The target is a PfkB family carbohydrate kinase from Bacillales.

Target sequence: MTVIFDPNLRRKLWTEDKARRILTEQSGLADIVLPGVAEGEFLFGTSDIKEIGQSFLGLGANLAIVKLGAKGAHYFSGSENARVPGFKVERVIDPIGAGDAFAAGFITGLIENLPLKDAVVRANGFGAMVTLVKGDVEGLPERMELEQFIGQASFEDVQR

Starting minibinder: DPDADAGPNTIIIRFLATEEDLRLPPPEEAEYPAGPDISVRAYNIMPDGTLRPDQKFLDLLAR

Co-folded model of the target and the binder:
Amino acid sequence: MTVIFDPNLRRKLWTEDKARRILTEQSGLADIVLPGVAEGEFLFGTSDIKEIGQSFLGLGANLAIVKLGAKGAHYFSGSENARVPGFKVERVIDPIGAGDAFAAGFITGLIENLPLKDAVVRANGFGAMVTLVKGDVEGLPERMELEQFIGQASFEDVQR
Amino acid sequence: DPDADAGPNTIIIRFLATEEDLRLPPPEEAEYPAGPDISVRAYNIMPDGTLRPDQKFLDLLAR
């Protein structure tokens, strides 16, 4: 059994104290956490990606994958960490659902027993493709479209 | 505990609920048979602490 927690925090639904408690509790119960930078900033008071990732591991997660939006993702497992660049998109039509698409792509990679990096590449690809369509489930990519996108896309140029 | 019967190959994903989740009628099930002996369960954690199945995520995954 593998437990994944994707915070997807909407500050308007949660008092600050309740948000801190639920994020801490669920991150400690999960094997894998898929936080955004903003959730790390909220919970740990830092914008440093490596500090955010290590702090989520410190809560009890075995793997933290910090989502960086268009810049991709950075995963942390034990002492190992690596940046996986995002996919370059010409324009974002609708960012709604990109986080859910990232999680879906990552899970398909787990199901197929892909190496961690490759699962994160797929997650980045799914997230990027969803931003190119309006938030309609029928407009979401299928696997063959995703594989074509990944094979033809250039990676985002990373600046620190 | 809705996951007390989860097998070793079950993947469980939990999200914090959004405003949209509060407005949707609760789905009855949130399990996707991803393959032989592999399934995915998806939940939203509601503000009252309860878990609600997240069918919207499973529909996305099935594509």

All structures and binding effects here come from a prediction model, and none has been measured in a lab.

## Candidate 1

First up is I12V+I13L+L16P+A17G. Predicted affinity against the reference, currently the starting design: worse. These swaps lie in and just after the binder's first strand, which pairs with a target strand. Val12 and Leu13 keep the old contacts, and Gly17 adds a backbone hydrogen bond to target Trp14. Pro16, however, loses leucine's packing on target Leu9 and Ile22 and its backbone bond to target Pro7. Proline has no amide hydrogen to donate, making it the likeliest culprit.

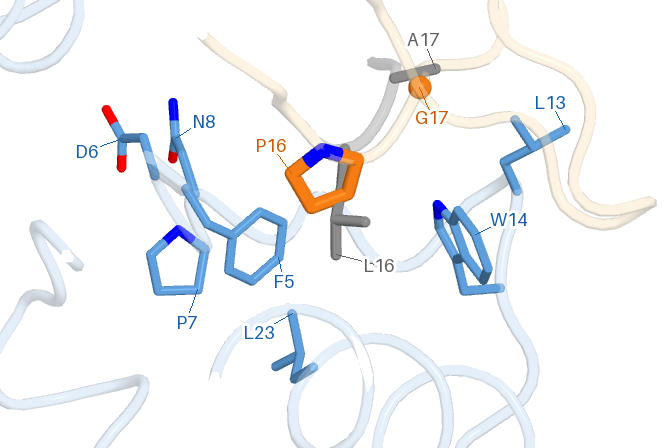
L16P+A17G near target Phe5, Pro7 and Trp14, with old side chains gray, new ones orange and target residues blue. Each close-up shows one of several predicted models, with close polar atoms joined by dashes; only those that persist from model to model count as bonds in the text.

## Candidate 2

Now, when it comes to T10K+R14K+E19W+L60A, predicted binding gets worse. Both lysines preserve the strand pairing, but Trp19 gives up a salt bridge to target Arg10. In the binder's second helix, little Ala60 no longer reaches target Asp100 or Ala104. Either loss could matter.

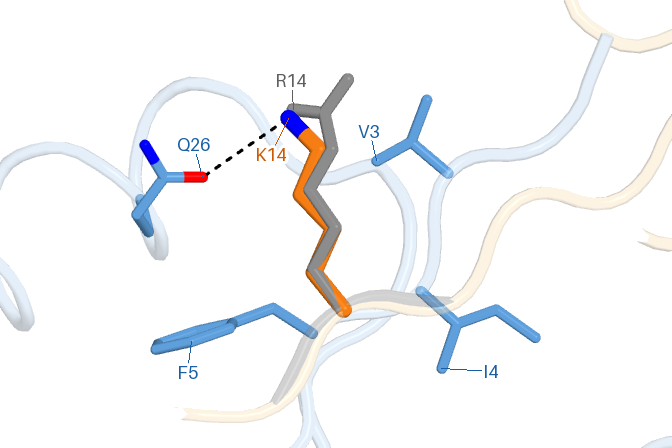
R14K beside target Val3, Ile4, Phe5 and Gln26.

## Candidate 3

Let's talk about A17Y+L60V+L61V. Modelled binding hardly changes. Tyr17 turns a marginal loop contact into packing on target Leu13 and Trp14. The shorter valines lose touch with target Asp100 and Ile107, respectively, so gains and losses may cancel.

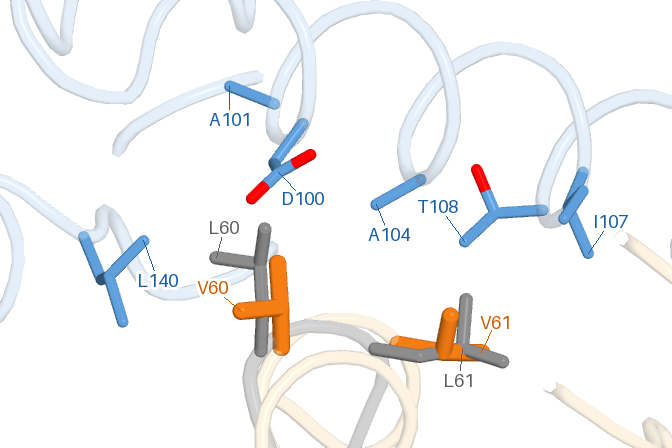
L60V+L61V facing target Asp100, Ala104, Ile107 and Leu140.

## Candidate 4

The predicted outcome for L16T+P47V+F57W, compared with the reference, is a large loss. No reliable binding arrangement emerges, so there are no new contacts to read. Small, polar threonine may underfill Leu16's greasy site, while tryptophan may crowd the spot where Phe57 lies against target Ala103 and Ala104.

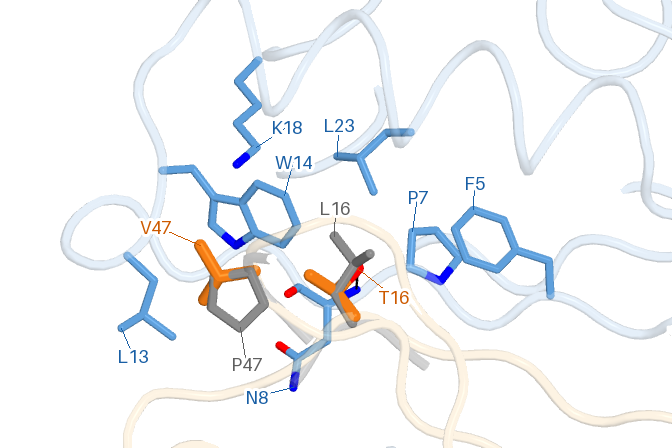
L16T+P47V with target Phe5, Pro7, Trp14 and Lys18.

## Candidate 5

Next is R14K+I45V+P47H. Predicted affinity: about the same. Lys14 keeps the backbone pairing and hydrogen-bonds to target Gln26, Val45 adds target Ile22, and loop residue His47 reaches target Leu13 and Trp14. Extra contacts evidently don't guarantee a better prediction.

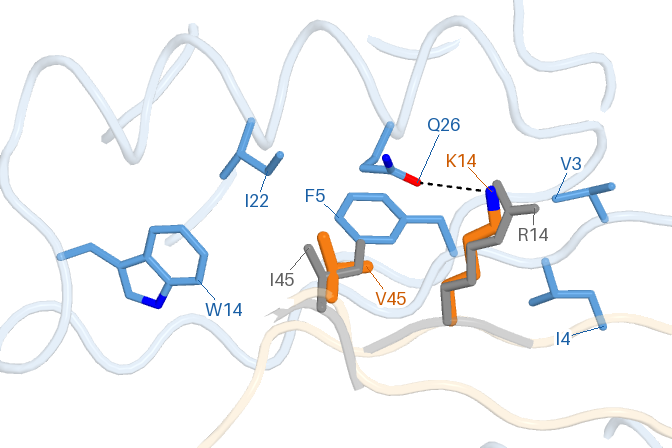
R14K+I45V near target Ile4, Ile22 and Gln26.

## Candidate 6

With I11F+F57E+L61E+R63M, modelled binding stays roughly where it is. Both glutamates abandon the hydrophobic patch around target Ala104 and Ile107, and Phe11 shifts onto target Thr2, Leu110 and Ile111. At the binder's C-terminus, Met63 trades arginine's hydrogen bonds for packing on target Ala104, Thr108 and Phe126, which may offset the lost helix contacts.

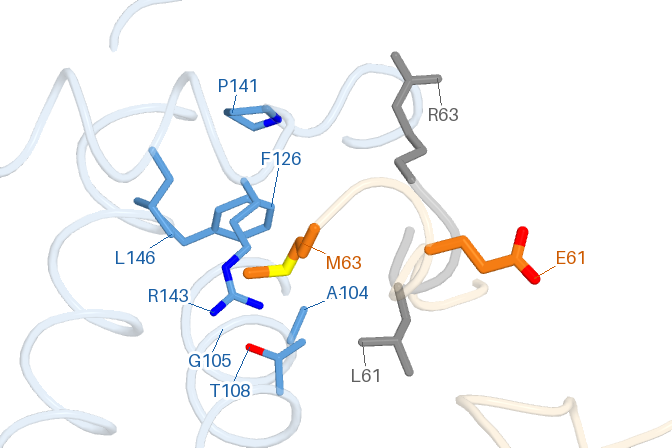
R63M+L61E near target Ala104, Thr108 and Phe126, with the old binder laid onto the new pose.

## Candidate 7

Consider I13T+F57Y+L60M. It hurts predicted binding badly, and the model cannot settle on a complex. In the reference, Ile13 and Phe57 both pack on target Ile107. Adding hydroxyls to that nonpolar cluster is a plausible problem, though Met60 can't be ruled out.

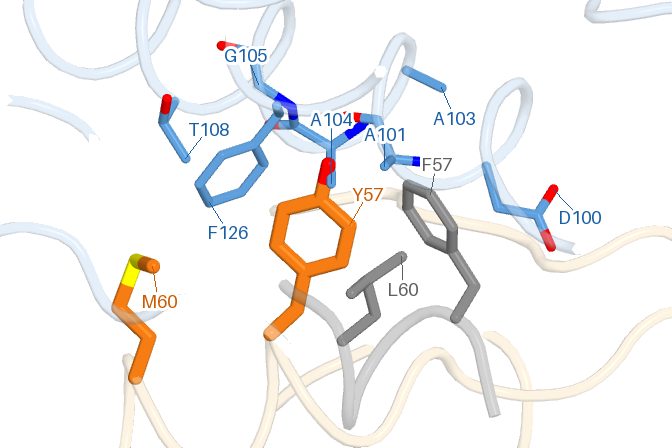
F57Y+L60M laid onto the earlier design's pose, near target Asp100, Ala103 and Ala104.

## Candidate 8

The computed outcome for I13L+F15M+F57Y is a loss. Leu13 now makes the backbone bonds to target Ile4 and Asp6 that belong to Arg14 in the reference, and Met15 occupies Leu16's site. The strand appears to slip by one residue, which may cost more than Tyr57 earns by hydrogen-bonding to the backbone of target Ala103 and Ala104.

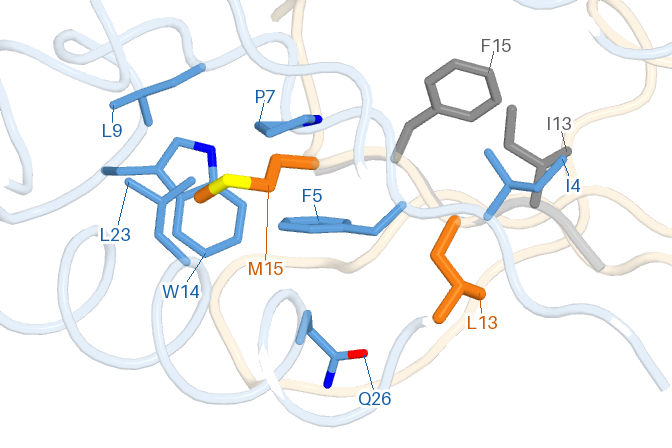
F15M+I13L against target Ile4, Phe5, Pro7 and Trp14.

## Candidate 9

Here we have R63W alone. Predicted affinity: improved. Arg63 hydrogen-bonds to the backbone of target Val137, Glu138 and Leu140. Trp63 drops those bonds and nestles among target Thr108, Arg122, Phe126, Leu140, Glu142, Arg143 and Leu146. A broad ring can cover both hydrophobic residues and the aliphatic stems of charged ones, which probably explains the gain. This becomes the reference.

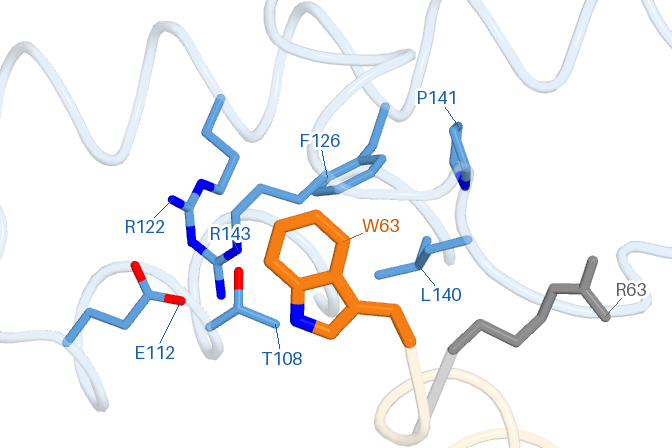
R63W among target Thr108, Arg122, Phe126, Leu140 and Arg143.

## Candidate 10

As for I13F+T18E+W63R, predicted binding gets much worse. Phe13 extends its packing to target Asp6 and Ala103. Glu18 forms a salt bridge with target Arg10 but sits near the like charge of target Asp100. Arg63 returns to the loop around target Leu140, and vacating the tryptophan's pocket is probably the main cost.

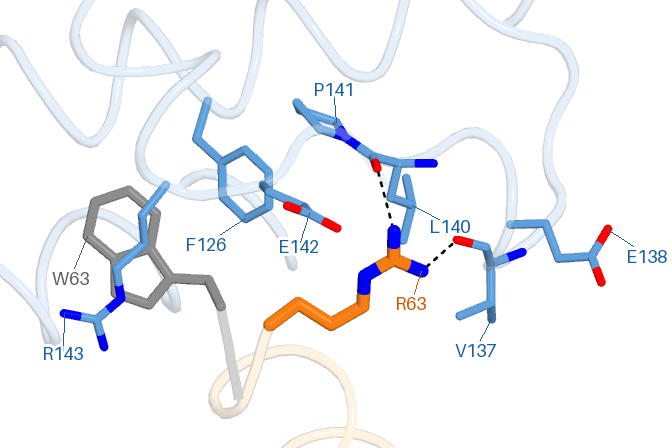
W63R near target Phe126, Val137 and Leu140.

## Candidate 11

Let's look at L16K. It weakens modelled binding. Lys16 makes a salt bridge with target Asp100, but gives up packing on target Phe5, Pro7, Leu9, Trp14 and Ile22, along with the backbone bond to that proline. An ion pair seems a poor replacement for this hydrophobic anchor.

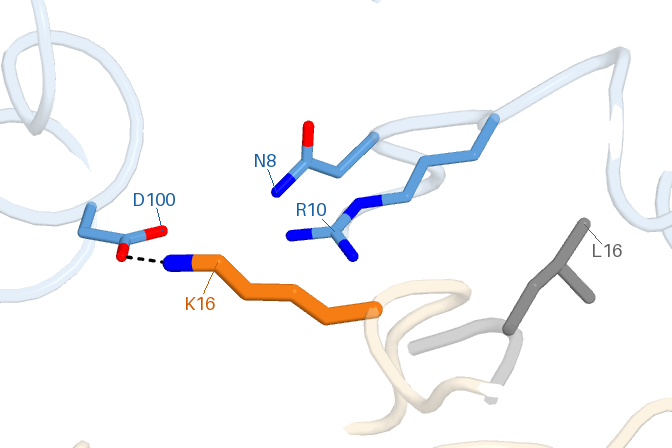
L16K near target Asn8, Arg10 and Asp100, with the old binder laid onto the new pose.

## Candidate 12

Against the reference, A17P is a predicted wash. Both alanine and proline only graze target Leu13 and Trp14. This loop position just past the strand apparently has little to lose and tolerates a rigid ring.

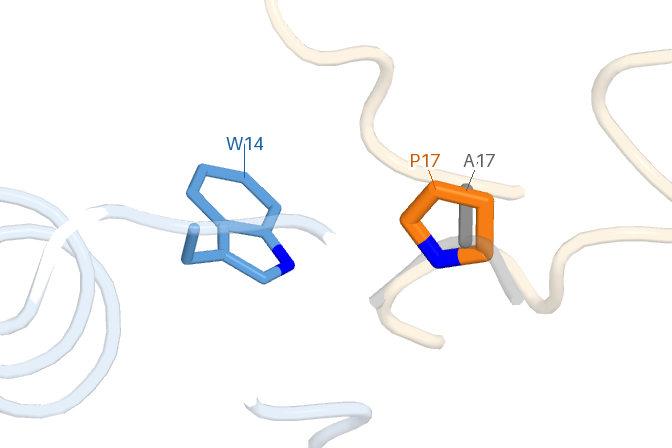
A17P beside target Trp14.

## Candidate 13

On to P25E+P33R+L51R. Predicted affinity: improved. These positions, in a loop and the binder's second and fourth strands, make no lasting target contact before or after, so the interface doesn't explain the result. An effect on the binder's own fold is possible. All three swaps carry into the new reference.

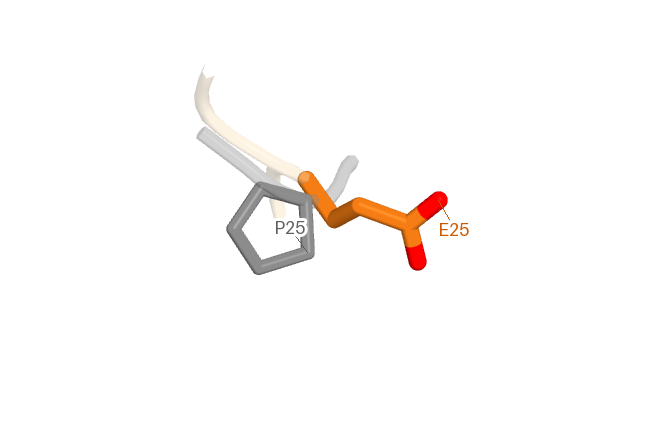
P25E, with no target residue close enough to draw.

## Candidate 14

When it comes to I11V+V40I+F57Y, modelled binding gets worse. Shorter Val11 loses target Ile107, while Ile40 keeps touching it. Tyr57 hydrogen-bonds to the backbone of target Ala104 but leaves target Ala103. Looser hydrophobic packing may be responsible. Tyr57 keeps turning up in losing candidates, though never alone.

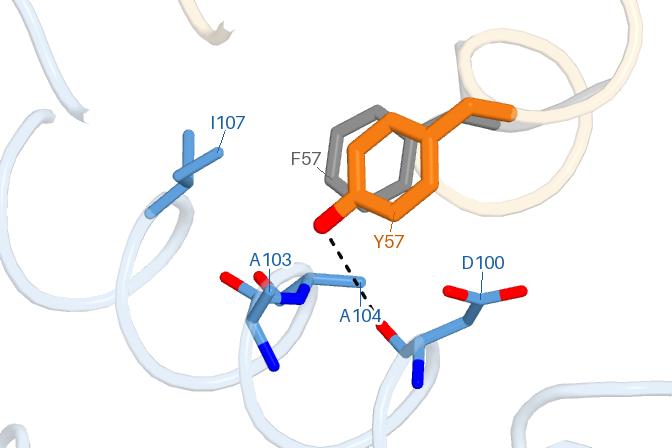
F57Y against target Asp100, Ala103, Ala104 and Ile107.

## Candidate 15

Let's talk about W63R on its own. It sharply reduces predicted binding. Arginine recovers hydrogen bonds to the backbone of target Val137 and Leu140 but loses the pocket around target Thr108, Phe126 and Leu146. This isolated reversal is strong support for the aromatic ring.

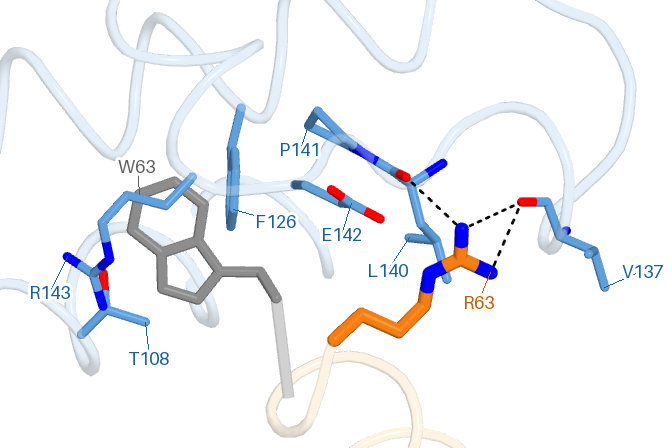
W63R with target Thr108, Phe126, Val137 and Leu140.

## Candidate 16

The modelled outcome for P47I is a wash. Ile47 retains the backbone hydrogen bond to target Lys18 and adds packing on target Leu13. As with His47 earlier, extra contact from this loop seems to count for little.

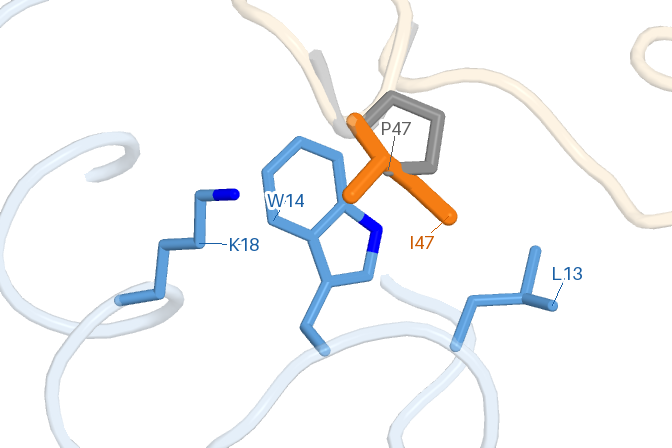
P47I near target Leu13, Trp14 and Lys18.

## Candidate 17

Next comes G7K+P8N+T10I+E19G. Predicted affinity: worse. Lys7 and Asn8 make no stable target contact, and the backbone bonds from binder positions 8 and 10 to target Met1 and Thr2 disappear, although Ile10 packs on target Ile4. Gly19 only brushes target Leu13, where glutamate packs. Fraying at the start of the paired strand is a reasonable suspect.

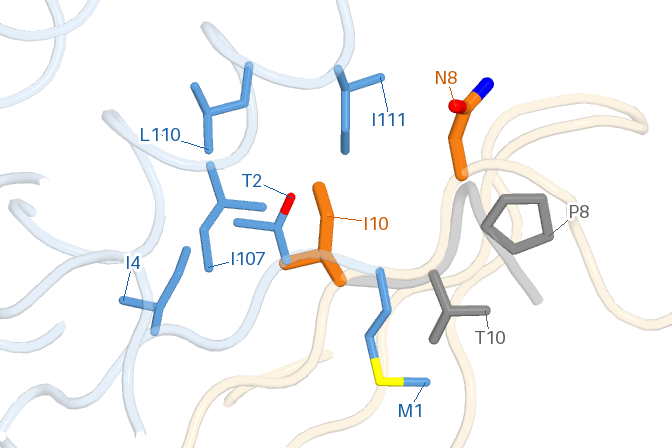
T10I+P8N near target Met1, Thr2 and Ile4.

## Candidate 18

With I12V+E19D+F57Q+L61F, computed binding gets worse. Val12 and Phe61 preserve their contacts, and Asp19 trades packing on target Leu13 for a salt bridge with target Lys12. Gln57 hydrogen-bonds to target Asp100 but leaves target Ala103, Ala104 and Ile107. That lost packing may contribute, although candidate 6 absorbs a similar loss amid other swaps.

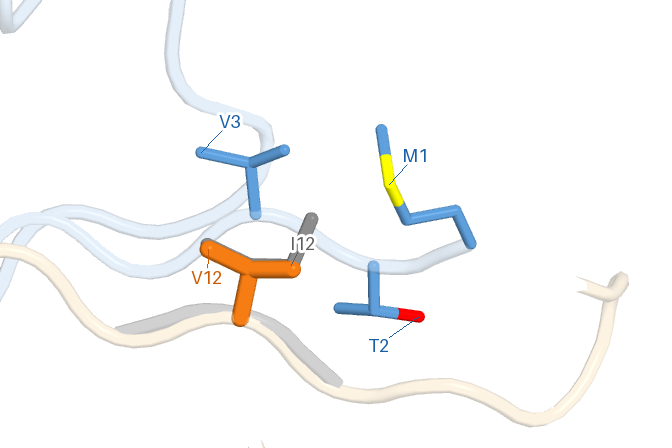
I12V alongside target Met1, Thr2 and Val3.

## Candidate 19

Take F15W+M46A+P47V+L60K. It helps predicted binding. Trp15 still packs on target Asp6, Ala46 remains marginal, and Val47 exchanges a backbone bond to target Lys18 for packing on target Trp14. Lys60 leaves target Ala104 and Leu140, stays against target Asp100, and gains a salt bridge to target Asp136 and a hydrogen bond to the backbone of target Val137. A positive charge should suit this acidic patch, but no swap is tested alone. All four carry forward.

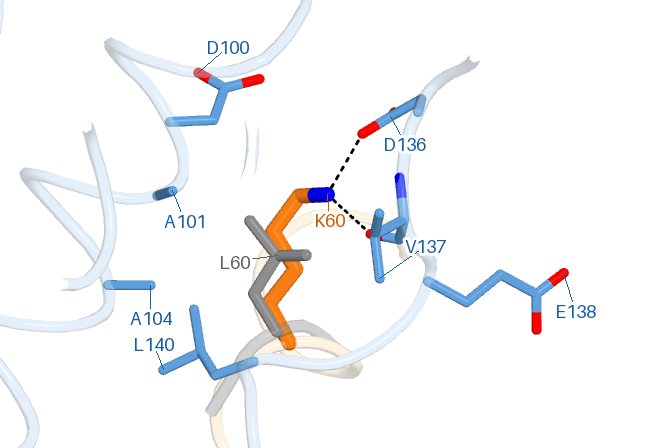
L60K near target Asp100, Asp136 and Val137.

## What the predictions favor

Candidate 19 is the best design overall, with a confidently modelled interface and far better predicted binding than the start.

Final sequence: DPDADAGPNTIIIRWLATEEDLRLEPPEEAEYRAGPDISVRAYNIAVDGTRRPDQKFLDKLAW

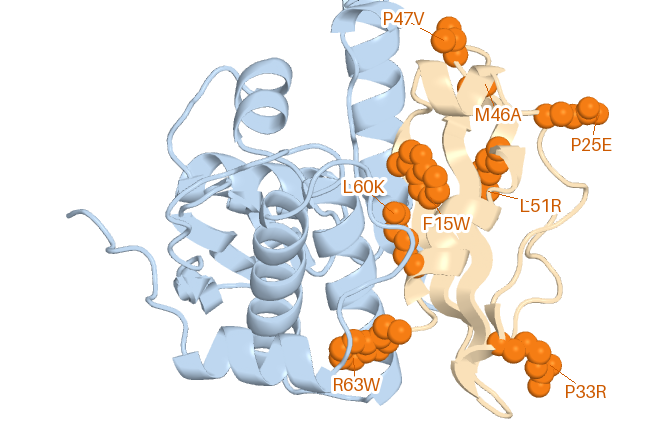
The final complex, with the target pale blue, the binder pale orange and side chains that differ from the start as orange spheres.

The predictions favor a binder strand that pairs with the target's N-terminal strand and stays in register, with Ile11 and Ile13 covering target Ile4 and Ile107. Hydrophobic anchors have the clearest support, since single swaps test them: Leu16 in the site around target Phe5 and Trp14, and above all Trp63 in the pocket around target Phe126.

On the binder's second helix, the best models keep nonpolar Phe57 and Leu61 against target Ala104 and Ile107, and point Lys60 toward target Asp136, though that evidence comes from combined swaps. Binder positions 17 and 47 are forgiving.

The predictions argue against lysine at binder position 16 and arginine at 63. Less directly, they discourage proline or threonine at 16, tyrosine at 57, and disturbing the start of the paired strand. At both anchors, they prefer a well-filled pocket to a new salt bridge or hydrogen bond.